# Mutations in a minibinder against alpha N-terminal protein methyltransferase 1

Target, from Schizosaccharomyces pombe: MDPEKFYSDAIDYWNGVQPTVDGMLGGLGTGRIPQTDVVGSRTFLNRLNYRIGKIENLVAADCGAGIGRVTENVLLKIASHVDLVEPVENFISTAKKQLATKPCSFINVGLQNWTPEKNRYGLIWNQWCLSHLTDEDLIAYLSRCCEAIQEKGVICVKENVSSFEDTFDPIDSSVTRCEQSLKSLFKKANLVVVAETLQHGFPEELFPVKMYALVPHSS

Starting minibinder, 72 residues in three helices: MSLEEALEEMEEYLIEILISGDEELYEKALKTYVKAVDIVEEEDEEDDEESYDKVDEIMEKIEKAYRKAKSK

Folding the sequences together gives this model.
Amino acid sequence: MDPEKFYSDAIDYWNGVQPTVDGMLGGLGTGRIPQTDVVGSRTFLNRLNYRIGKIENLVAADCGAGIGRVTENVLLKIASHVDLVEPVENFISTAKKQLATKPCSFINVGLQNWTPEKNRYGLIWNQWCLSHLTDEDLIAYLSRCCEAIQEKGVICVKENVSSFEDTFDPIDSSVTRCEQSLKSLFKKANLVVVAETLQHGFPEELFPVKMYALVPHSS
Amino acid sequence: MSLEEALEEMEEYLIEILISGDEELYEKALKTYVKAVDIVEEEDEEDDEESYDKVDEIMEKIEKAYRKAKSK
Repeated sequence: MDPEKFYSDAIDYWNGVQPTVDGMLGGLGTGRIPQTDVVGSRTFLNRLNYRIGKIENLVAADCGAGIGRVTENVLLKIASHVDLVEPVENFISTAKKQLATKPCSFINVGLQNWTPEKNRYGLIWNQWCLSHLTDEDLIAYLSRCCEAIQEKGVICVKENVSSFEDTFDPIDSSVTRCEQSLKSLFKKANLVVVAETLQHGFPEELFPVKMYALVPHSS
Repeated sequence: MSLEEALEEMEEYLIEILISGDEELYEKALKTYVKAVDIVEEEDEEDDEESYDKVDEIMEKIEKAYRKAKSK
């Protein structure tokens, strides 16, 4: 795999996608998926209150934020400020307009090139974006996230999971990883899974979607 | 609707879905699940985590029952 082509092909694909909820969800934005996704994320985050609920004025990162759907419907419910990180110009421009009156900052960069501020975040939320990182860049990115979260902070991952082996999609230039691969990469980034759950209510013909809460390995 | 009423409704759907595998009942159960989560979020309670777990556990059982009945 040529990393430069891998990343540029992904950007080319997403540059052709409409900056709407339907576009962000691959044409599944008009049924039950958007609401069901939001409910699953809120439920998962409430299980983490023993850690992040103790952080006053919590700052969150919405990584791979697209047009800011997750920021608006999930993260702003618990965060005093959200940094949206998104490489696609059209998406982050749309997010700026939609969230203009909200406590948000907008960072137009790919995660492989983002160096988050140390000790800034109570929550780093990664949803449907890590499939666009090579394994090497994903490990490096997650390692930087470890330095960016606060003592009680959590790094969350919400992604499609392949049933058997990692699956490359040449159309959008993404890799859907199997659960073993994801957990291996978490371990290589010195992260421990402290909670995980399956997203309820998605059609069976879609890849399973899993949520993981990660904290740095203290040993 | 109260959280207790939502949970009871979900339990009733679970039983009916185990028997019938009816997709319409599953869709109703999913809507009640969404309502139940909204109720827990709006209540100022010190045991919110336990309430979320309860709602998720019932929904997980409903998902498994529906998929099992559909595979018959």

The target site combined a helical surface (Arg32, Gln35, Thr36, Val39, Arg42, Thr43, Asn46, Arg47) with a loop (His200, Gly201, Phe202, Glu204, Glu205). Structures and outcomes were computed rather than measured, with each ranking reflecting how a structure prediction model rated that mutant's interface. Mutated residues below belong to the binder, and their contact partners to the target.

## Leu30Val, Tyr33Phe and Asp38Ile

All three mutations lay in helix 2 of the starting design, which had no reliable pose to show contacts. The mutant ranked far higher and became the baseline. Val30 rested against Arg32 and Gly201, Ile38 grazed Gln35, and Phe33 had no stable partner. A less polar helix face may have helped, although no mutation could be credited alone.

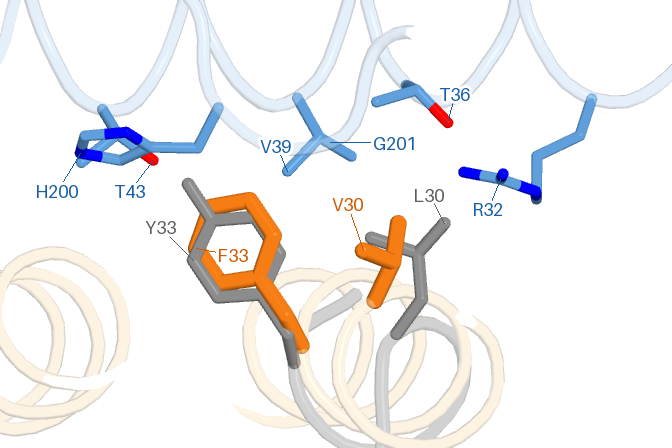
Leu30Val and Tyr33Phe (old side chains gray, new orange), with target residues including Arg32, His200 and Gly201 in blue. These views use one predicted model apiece and draw its polar contacts as dashes; some don't hold up in repeat predictions, and the text doesn't count them.

## Val34Lys, Met59Phe, Glu60Lys and Arg67Lys

Val34 in helix 2 had touched Gln35 and Thr36. In helix 3, Met59 and Glu60 had met His200, while Arg67 was free. This mutant ranked far lower and could not be placed reliably. Lysine at 34 plausibly put a charge where compact nonpolar packing was needed.

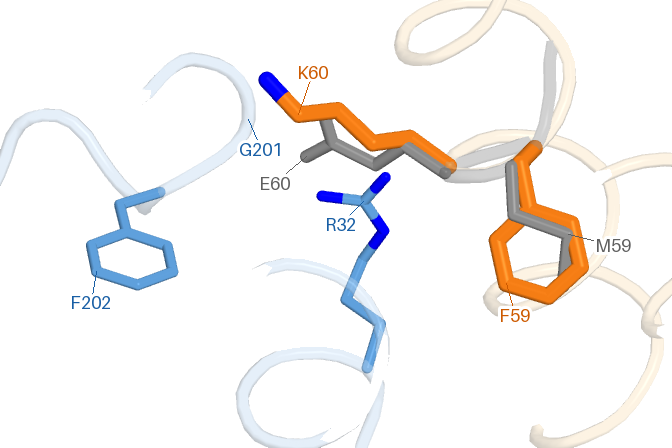
Glu60Lys and Met59Phe, with target Arg32, Gly201 and Phe202.

## Glu41Asp, Asp53Thr and Glu60His

Glu41 in helix 2 had formed a salt bridge with Arg42, Asp53 in helix 3 had lacked a partner, and Glu60 had touched His200. The combination ranked lower. Asp41 and His60 kept those contacts, and Thr53 brushed Asn46. Binder Val37, Ile38 and Glu49 gained packing, but Tyr52 lost it with Thr43 and Glu63 with His200, which may have mattered more.

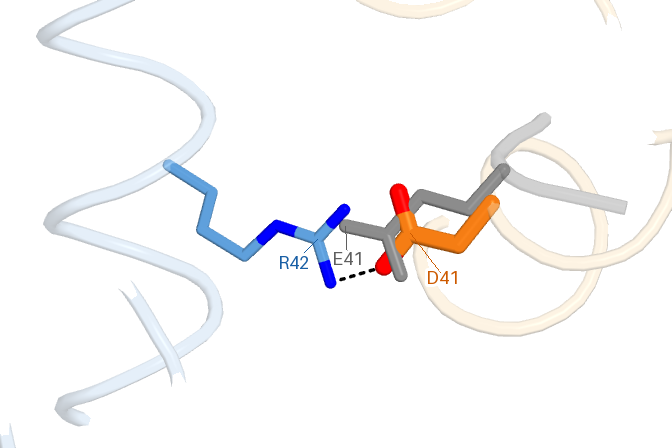
Glu41Asp, with target Arg42.

## Tyr52Asn, Glu63Gln and Arg67Met

Along helix 3, Tyr52 had lain against Thr43 and Asn46, Glu63 had touched His200 and hydrogen-bonded to the Gly201 backbone, and Arg67 had been unengaged. The mutant ranked lower. Its pose changed and none of the new residues held a contact, suggesting that Tyr52, Glu63 or both had anchored the helix.

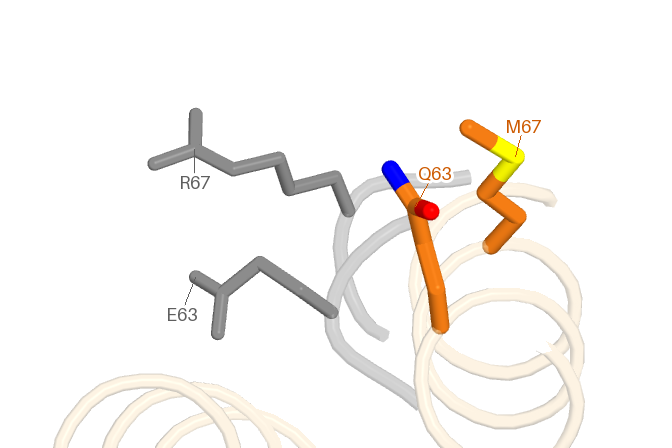
Glu63Gln and Arg67Met, with no target residue close enough to draw.

## Tyr26His, Ile38Tyr, Glu49Leu and Tyr52Ser

In helix 2, Tyr26 had skimmed Gly201 and Phe202, and Ile38 had grazed Gln35. In helix 3, Glu49 had been free and Tyr52 had covered Thr43 and Asn46. These changes ranked far lower, leaving no convincing pose. Serine was probably too small to replace the ring at 52.

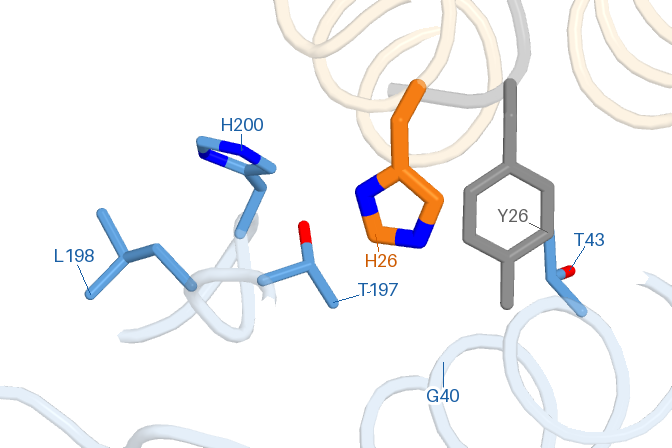
Tyr26His, with target residues including Thr43, Leu198 and His200.

## Val37Leu, Glu49Leu and Lys70Arg

Val37 in helix 2 had contacted Val39, Glu49 had no partner, and Lys70, late in helix 3, had just reached Glu204. Ranking far higher, this mutant became the baseline. Leu37 stayed against Val39, Leu49 met Arg47, and Arg70 made no lasting contact. Fuller nonpolar packing by one or both leucines was a plausible reason.

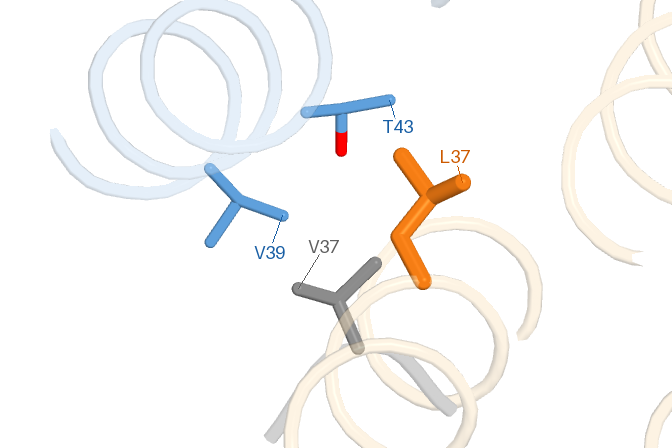
Val37Leu, with target Val39 and Thr43.

## Val34Tyr, Glu41Gln, Tyr52Asp and Glu63Tyr

Val34 had sat among Gln35, Thr36 and Val39, and Glu41 had paired with Arg42. Tyr52 had hydrogen-bonded to Asn46, and Glu63 to His200 and the Gly201 backbone. The mutant ranked far lower, with no dependable pose. Disturbing anchors on both helices likely cost too much.

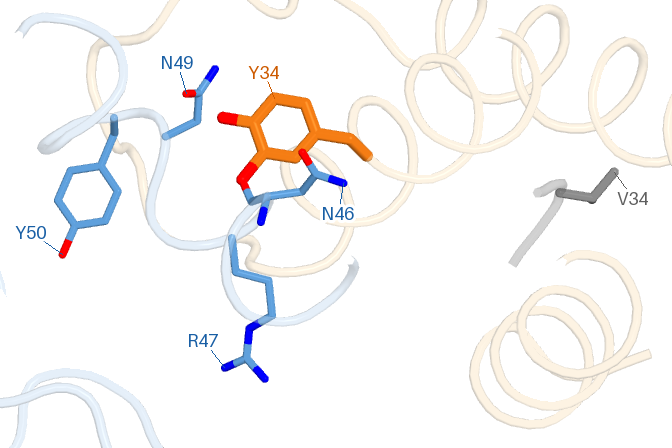
Val34Tyr, with target Asn46, Arg47, Asn49 and Tyr50.

## Ser20Thr, Leu49Asp and Asp56Tyr

Ser20 in helix 1 had no partner. Leu49 had touched Arg47, while Asp56 in helix 3 had paired with that arginine and contacted His200. Together the mutations ranked far lower, and placement became uncertain, leaving no contacts to explain the drop.

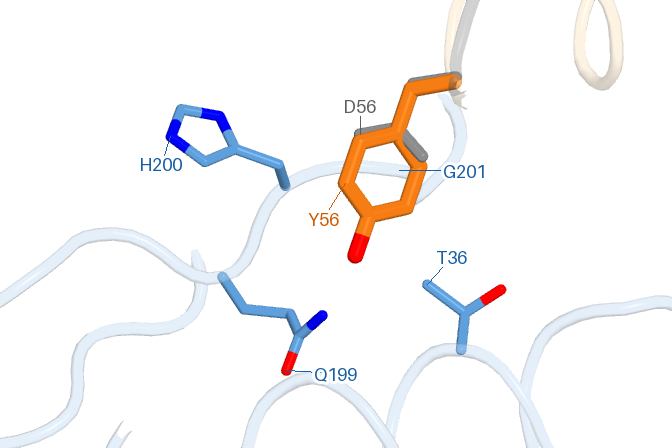
Asp56Tyr, with target Thr36, Gln199, His200 and Gly201.

## Glu27Gln, Tyr52Leu and Glu63Tyr

Glu27 in helix 2 had formed a salt bridge with Arg32, Tyr52 had spanned Thr43, Asn46 and Arg47, and Glu63 had held His200 and Gly201. This set ranked far lower and gave no trustworthy pose, perhaps because polar links to both parts of the site were removed together.

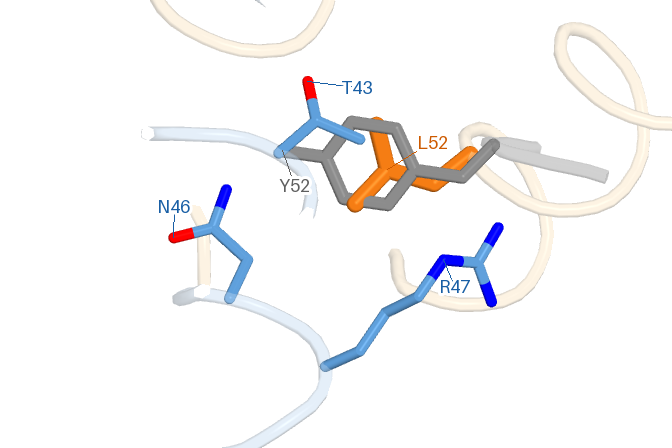
Tyr52Leu, with target Thr43, Asn46 and Arg47.

## Glu27Asp, Val30Leu, Phe33Tyr and Glu63Lys

Glu27 and Val30 had contacted Arg32, Val30 also reaching Gly201. Phe33 had leaned on His200, and Glu63 had bonded to His200 and Gly201. The mutant ranked far lower, its pose unresolved. Lysine cannot accept hydrogen bonds as glutamate does, which may have released the loop.

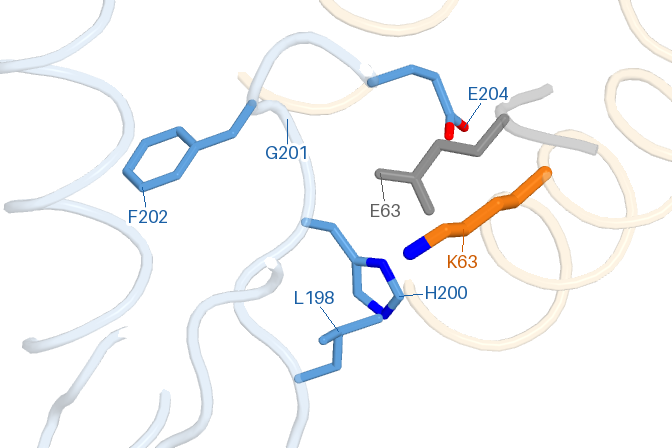
Glu63Lys, with target residues including His200, Gly201 and Glu204.

## Glu27Asp, Val30Leu, Ile38Trp and Glu60Leu

Glu27 had paired with Arg32, and Val30 had met Arg32 and Gly201. Ile38 had touched Val39, and Glu60 His200. The result ranked far lower, without a reliable pose. Extra bulk at 30 or 38 may have crowded the interface, or the shorter acid may have missed Arg32.

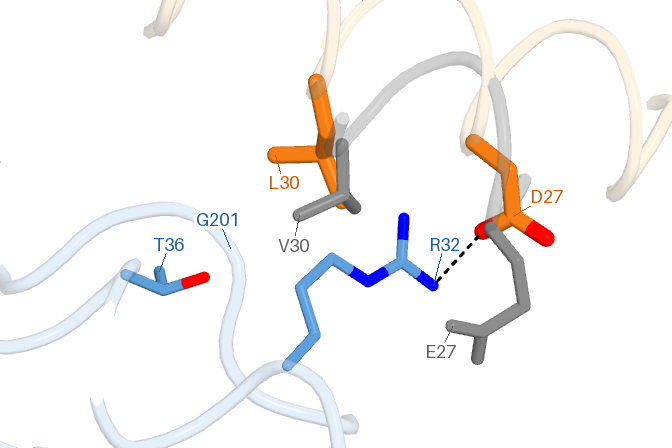
Val30Leu and Glu27Asp, with target Arg32, Thr36 and Gly201.

## Val30Asp, Asp53Tyr and Glu63Tyr

Val30 had rested against Arg32 and Gly201, Asp53 had paired with Arg47 in this baseline, and Glu63 had bonded to the target loop. The mutant ranked far lower and found no clear placement. Burying a charge at 30 or losing either acid could have been responsible.

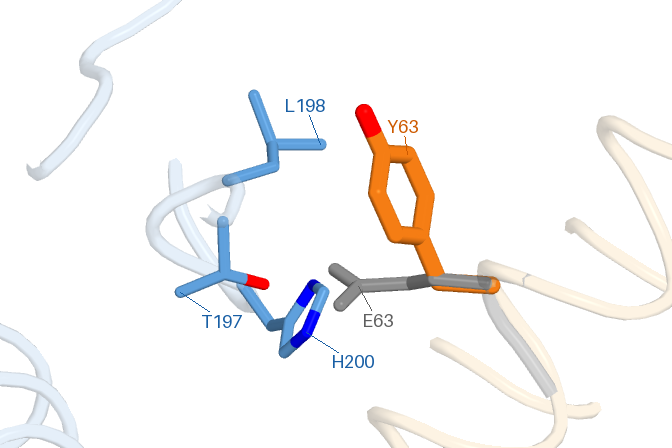
Glu63Tyr, with target Thr197, Leu198 and His200.

## Glu16Leu, Tyr26Trp, Leu49Asp and Glu60Ala

Glu16 in helix 1 had been free, and Tyr26 had brushed Arg32, Gly201 and Phe202. Leu49 had touched Arg47, and Glu60 His200. This mutant ranked slightly higher and became the baseline. Trp26 settled against Gly201 and Asp49 added a salt bridge to Arg47, either of which may have helped. Ala60 only grazed His200, and Leu16 stayed free. Leu49Asp had also appeared in a far lower mutant, so the accompanying mutations evidently mattered.

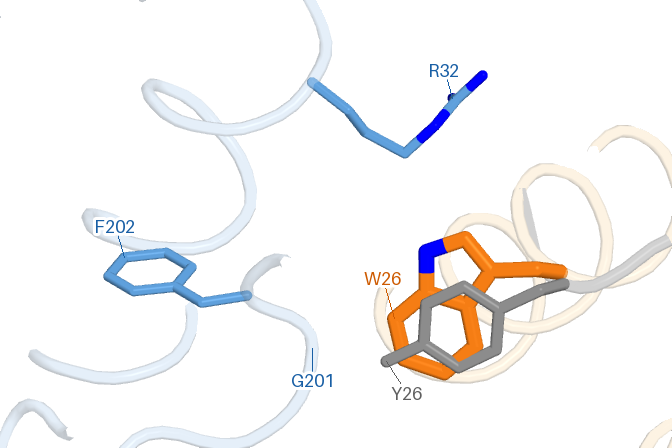
Tyr26Trp, with target Arg32, Gly201 and Phe202.

## Leu37Trp, Tyr52Leu and Ala60His

Leu37 had contacted Val39, Tyr52 had spanned Thr43, Asn46 and Arg47, and Ala60 had skimmed His200. The mutant ranked far lower and lacked a credible pose. Tryptophan may have been too large at 37, while leucine could not supply the tyrosine's hydrogen bond.

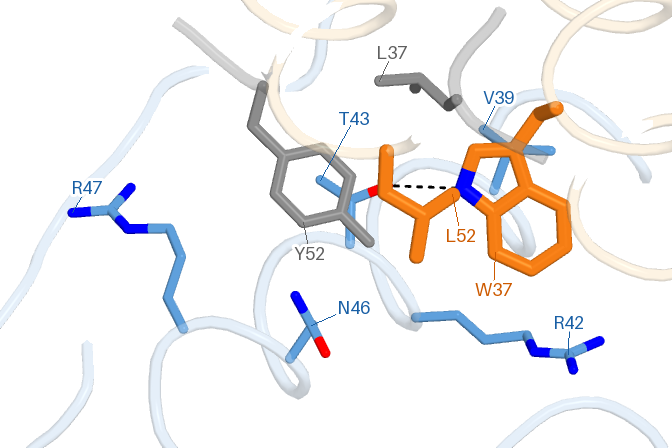
Leu37Trp and Tyr52Leu, with target residues including Val39, Thr43 and Asn46.

## Phe33Tyr, Asp49Leu and Asp56Tyr

Phe33 and Asp56 had touched His200, and both aspartates had paired with Arg47. The mutant ranked about level with the baseline and was not kept. Tyr33 still met His200, Leu49 met Arg47, and Tyr56 lay across Thr43, Thr197 and His200. Binder Glu27 lost its bridge to Arg32, which now had the like-charged binder Lys31 nearby. Broader packing may have offset the poorer charge pairing.

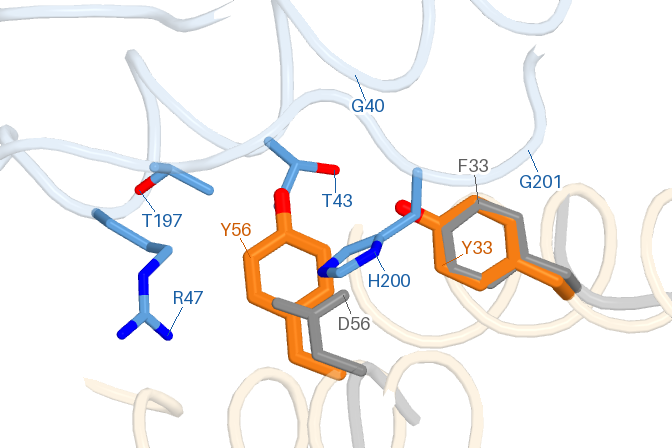
Asp56Tyr and Phe33Tyr, with target residues including Thr43, Arg47, Thr197 and His200.

## Trp26Tyr, Val34Tyr and Glu41Trp

Trp26 had covered Gly201, Val34 had nestled among Gln35, Thr36 and Val39, and Glu41 had paired with Arg42. These mutations ranked far lower. Tyr34 hydrogen-bonded to Gln35 and Trp41 to Thr43, but Tyr26 made only glancing contacts and the Arg42 bridge disappeared. Binder Ile38, Asp49 and Tyr52 also lost some packing, suggesting that the larger rings displaced their neighbors.

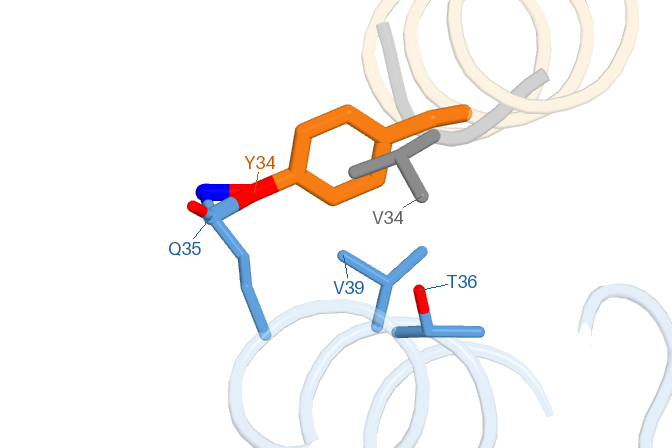
Val34Tyr, with target Gln35, Thr36 and Val39.

## Trp26Tyr, Phe33Tyr and Asp56Tyr

Trp26 had touched Gly201, Phe33 His200, and Asp56 both Arg47 and His200. The mutant ranked far lower. In its altered pose, Tyr26 was free, Tyr33 met Arg32 and hydrogen-bonded to Thr36, and Tyr56 met His200 and Gly201. The latter two tyrosines had been tolerated alongside Trp26 and Leu49, pointing to position 26, 49 or both.

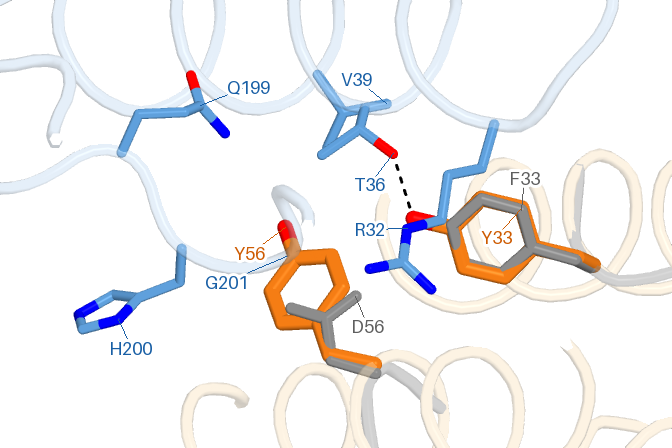
Asp56Tyr and Phe33Tyr, with target residues including Arg32, Thr36, His200 and Gly201.

## Phe33Tyr, Asp56Glu, Glu63Lys and Arg67Lys

Phe33, Asp56 and Glu63 had surrounded His200, while Arg67 had reached Glu204. This combination ranked far lower, with no settled pose. Charge reversal at 63 was a likely contributor, since every mutant replacing that glutamate had fallen, though none changed it alone.

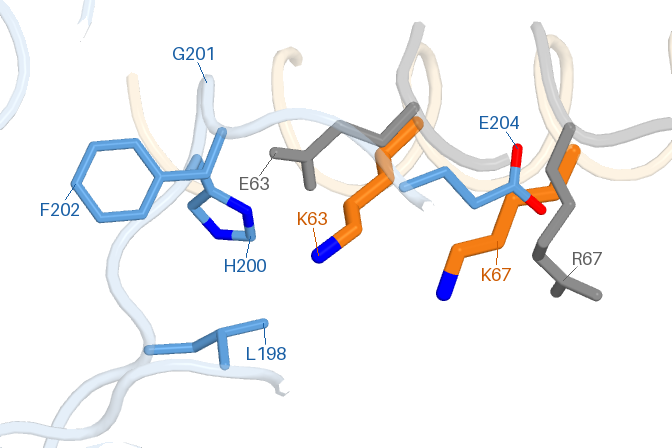
Glu63Lys and Arg67Lys, with target residues including His200, Gly201 and Glu204.

## Ile38Phe, Asp56Leu and Arg70His

Ile38 had touched Val39, Asp56 had engaged Arg47 and His200, and Arg70 had by now formed salt bridges with Glu204 and Glu205. The mutant ranked far lower and could not be positioned with confidence. Lost charge pairs or crowding at 38 may have contributed.

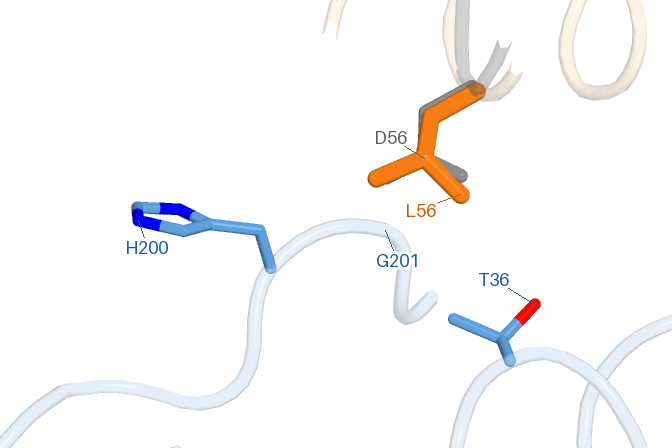
Asp56Leu, with target Thr36, His200 and Gly201.

## The final design and the target's preferences

The best design ranked far higher than the start and had a confidently predicted interface. It carried Glu16Leu, Tyr26Trp, Leu30Val, Tyr33Phe, Val37Leu, Asp38Ile, Glu49Asp, Glu60Ala and Lys70Arg.

Final sequence: MSLEEALEEMEEYLILILISGDEELWEKAVKTFVKALIIVEEEDEEDDDESYDKVDEIMAKIEKAYRKARSK

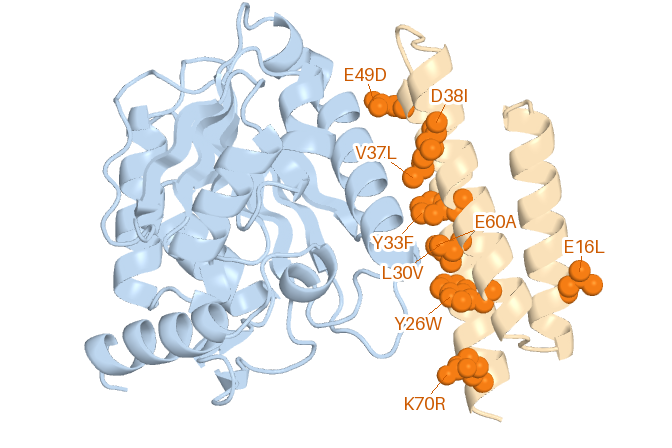
The final complex, with the target pale blue, the binder pale orange and side chains differing from the start as orange spheres.

Because mutations came in groups, preferences at single positions remained inferences. On binder helix 2, the predictions favored a nonpolar face: tryptophan at 26 against Gly201, compact valines at 30 and 34, an aromatic ring at 33 beside His200, and aliphatic residues at 37 and 38 against Val39. Glutamates at 27 and 41 flanked this face, pairing with target Arg32 and Arg42.

On helix 3, they favored Tyr52 against the target's helical surface, Met59 against His200, and Glu63 hydrogen-bonded to His200 and Gly201. Aspartates at 49, 53 and 56 complemented target Arg47, although leucine at 49 with tyrosine at 56 was tolerated in one mutant. Arginines at 67 and 70 met the loop's glutamates. The predictions went against combinations that replaced Tyr52 or Glu63, put charge or extra bulk at 30 or 34, or introduced aromatic rings at 37, 38 or 41.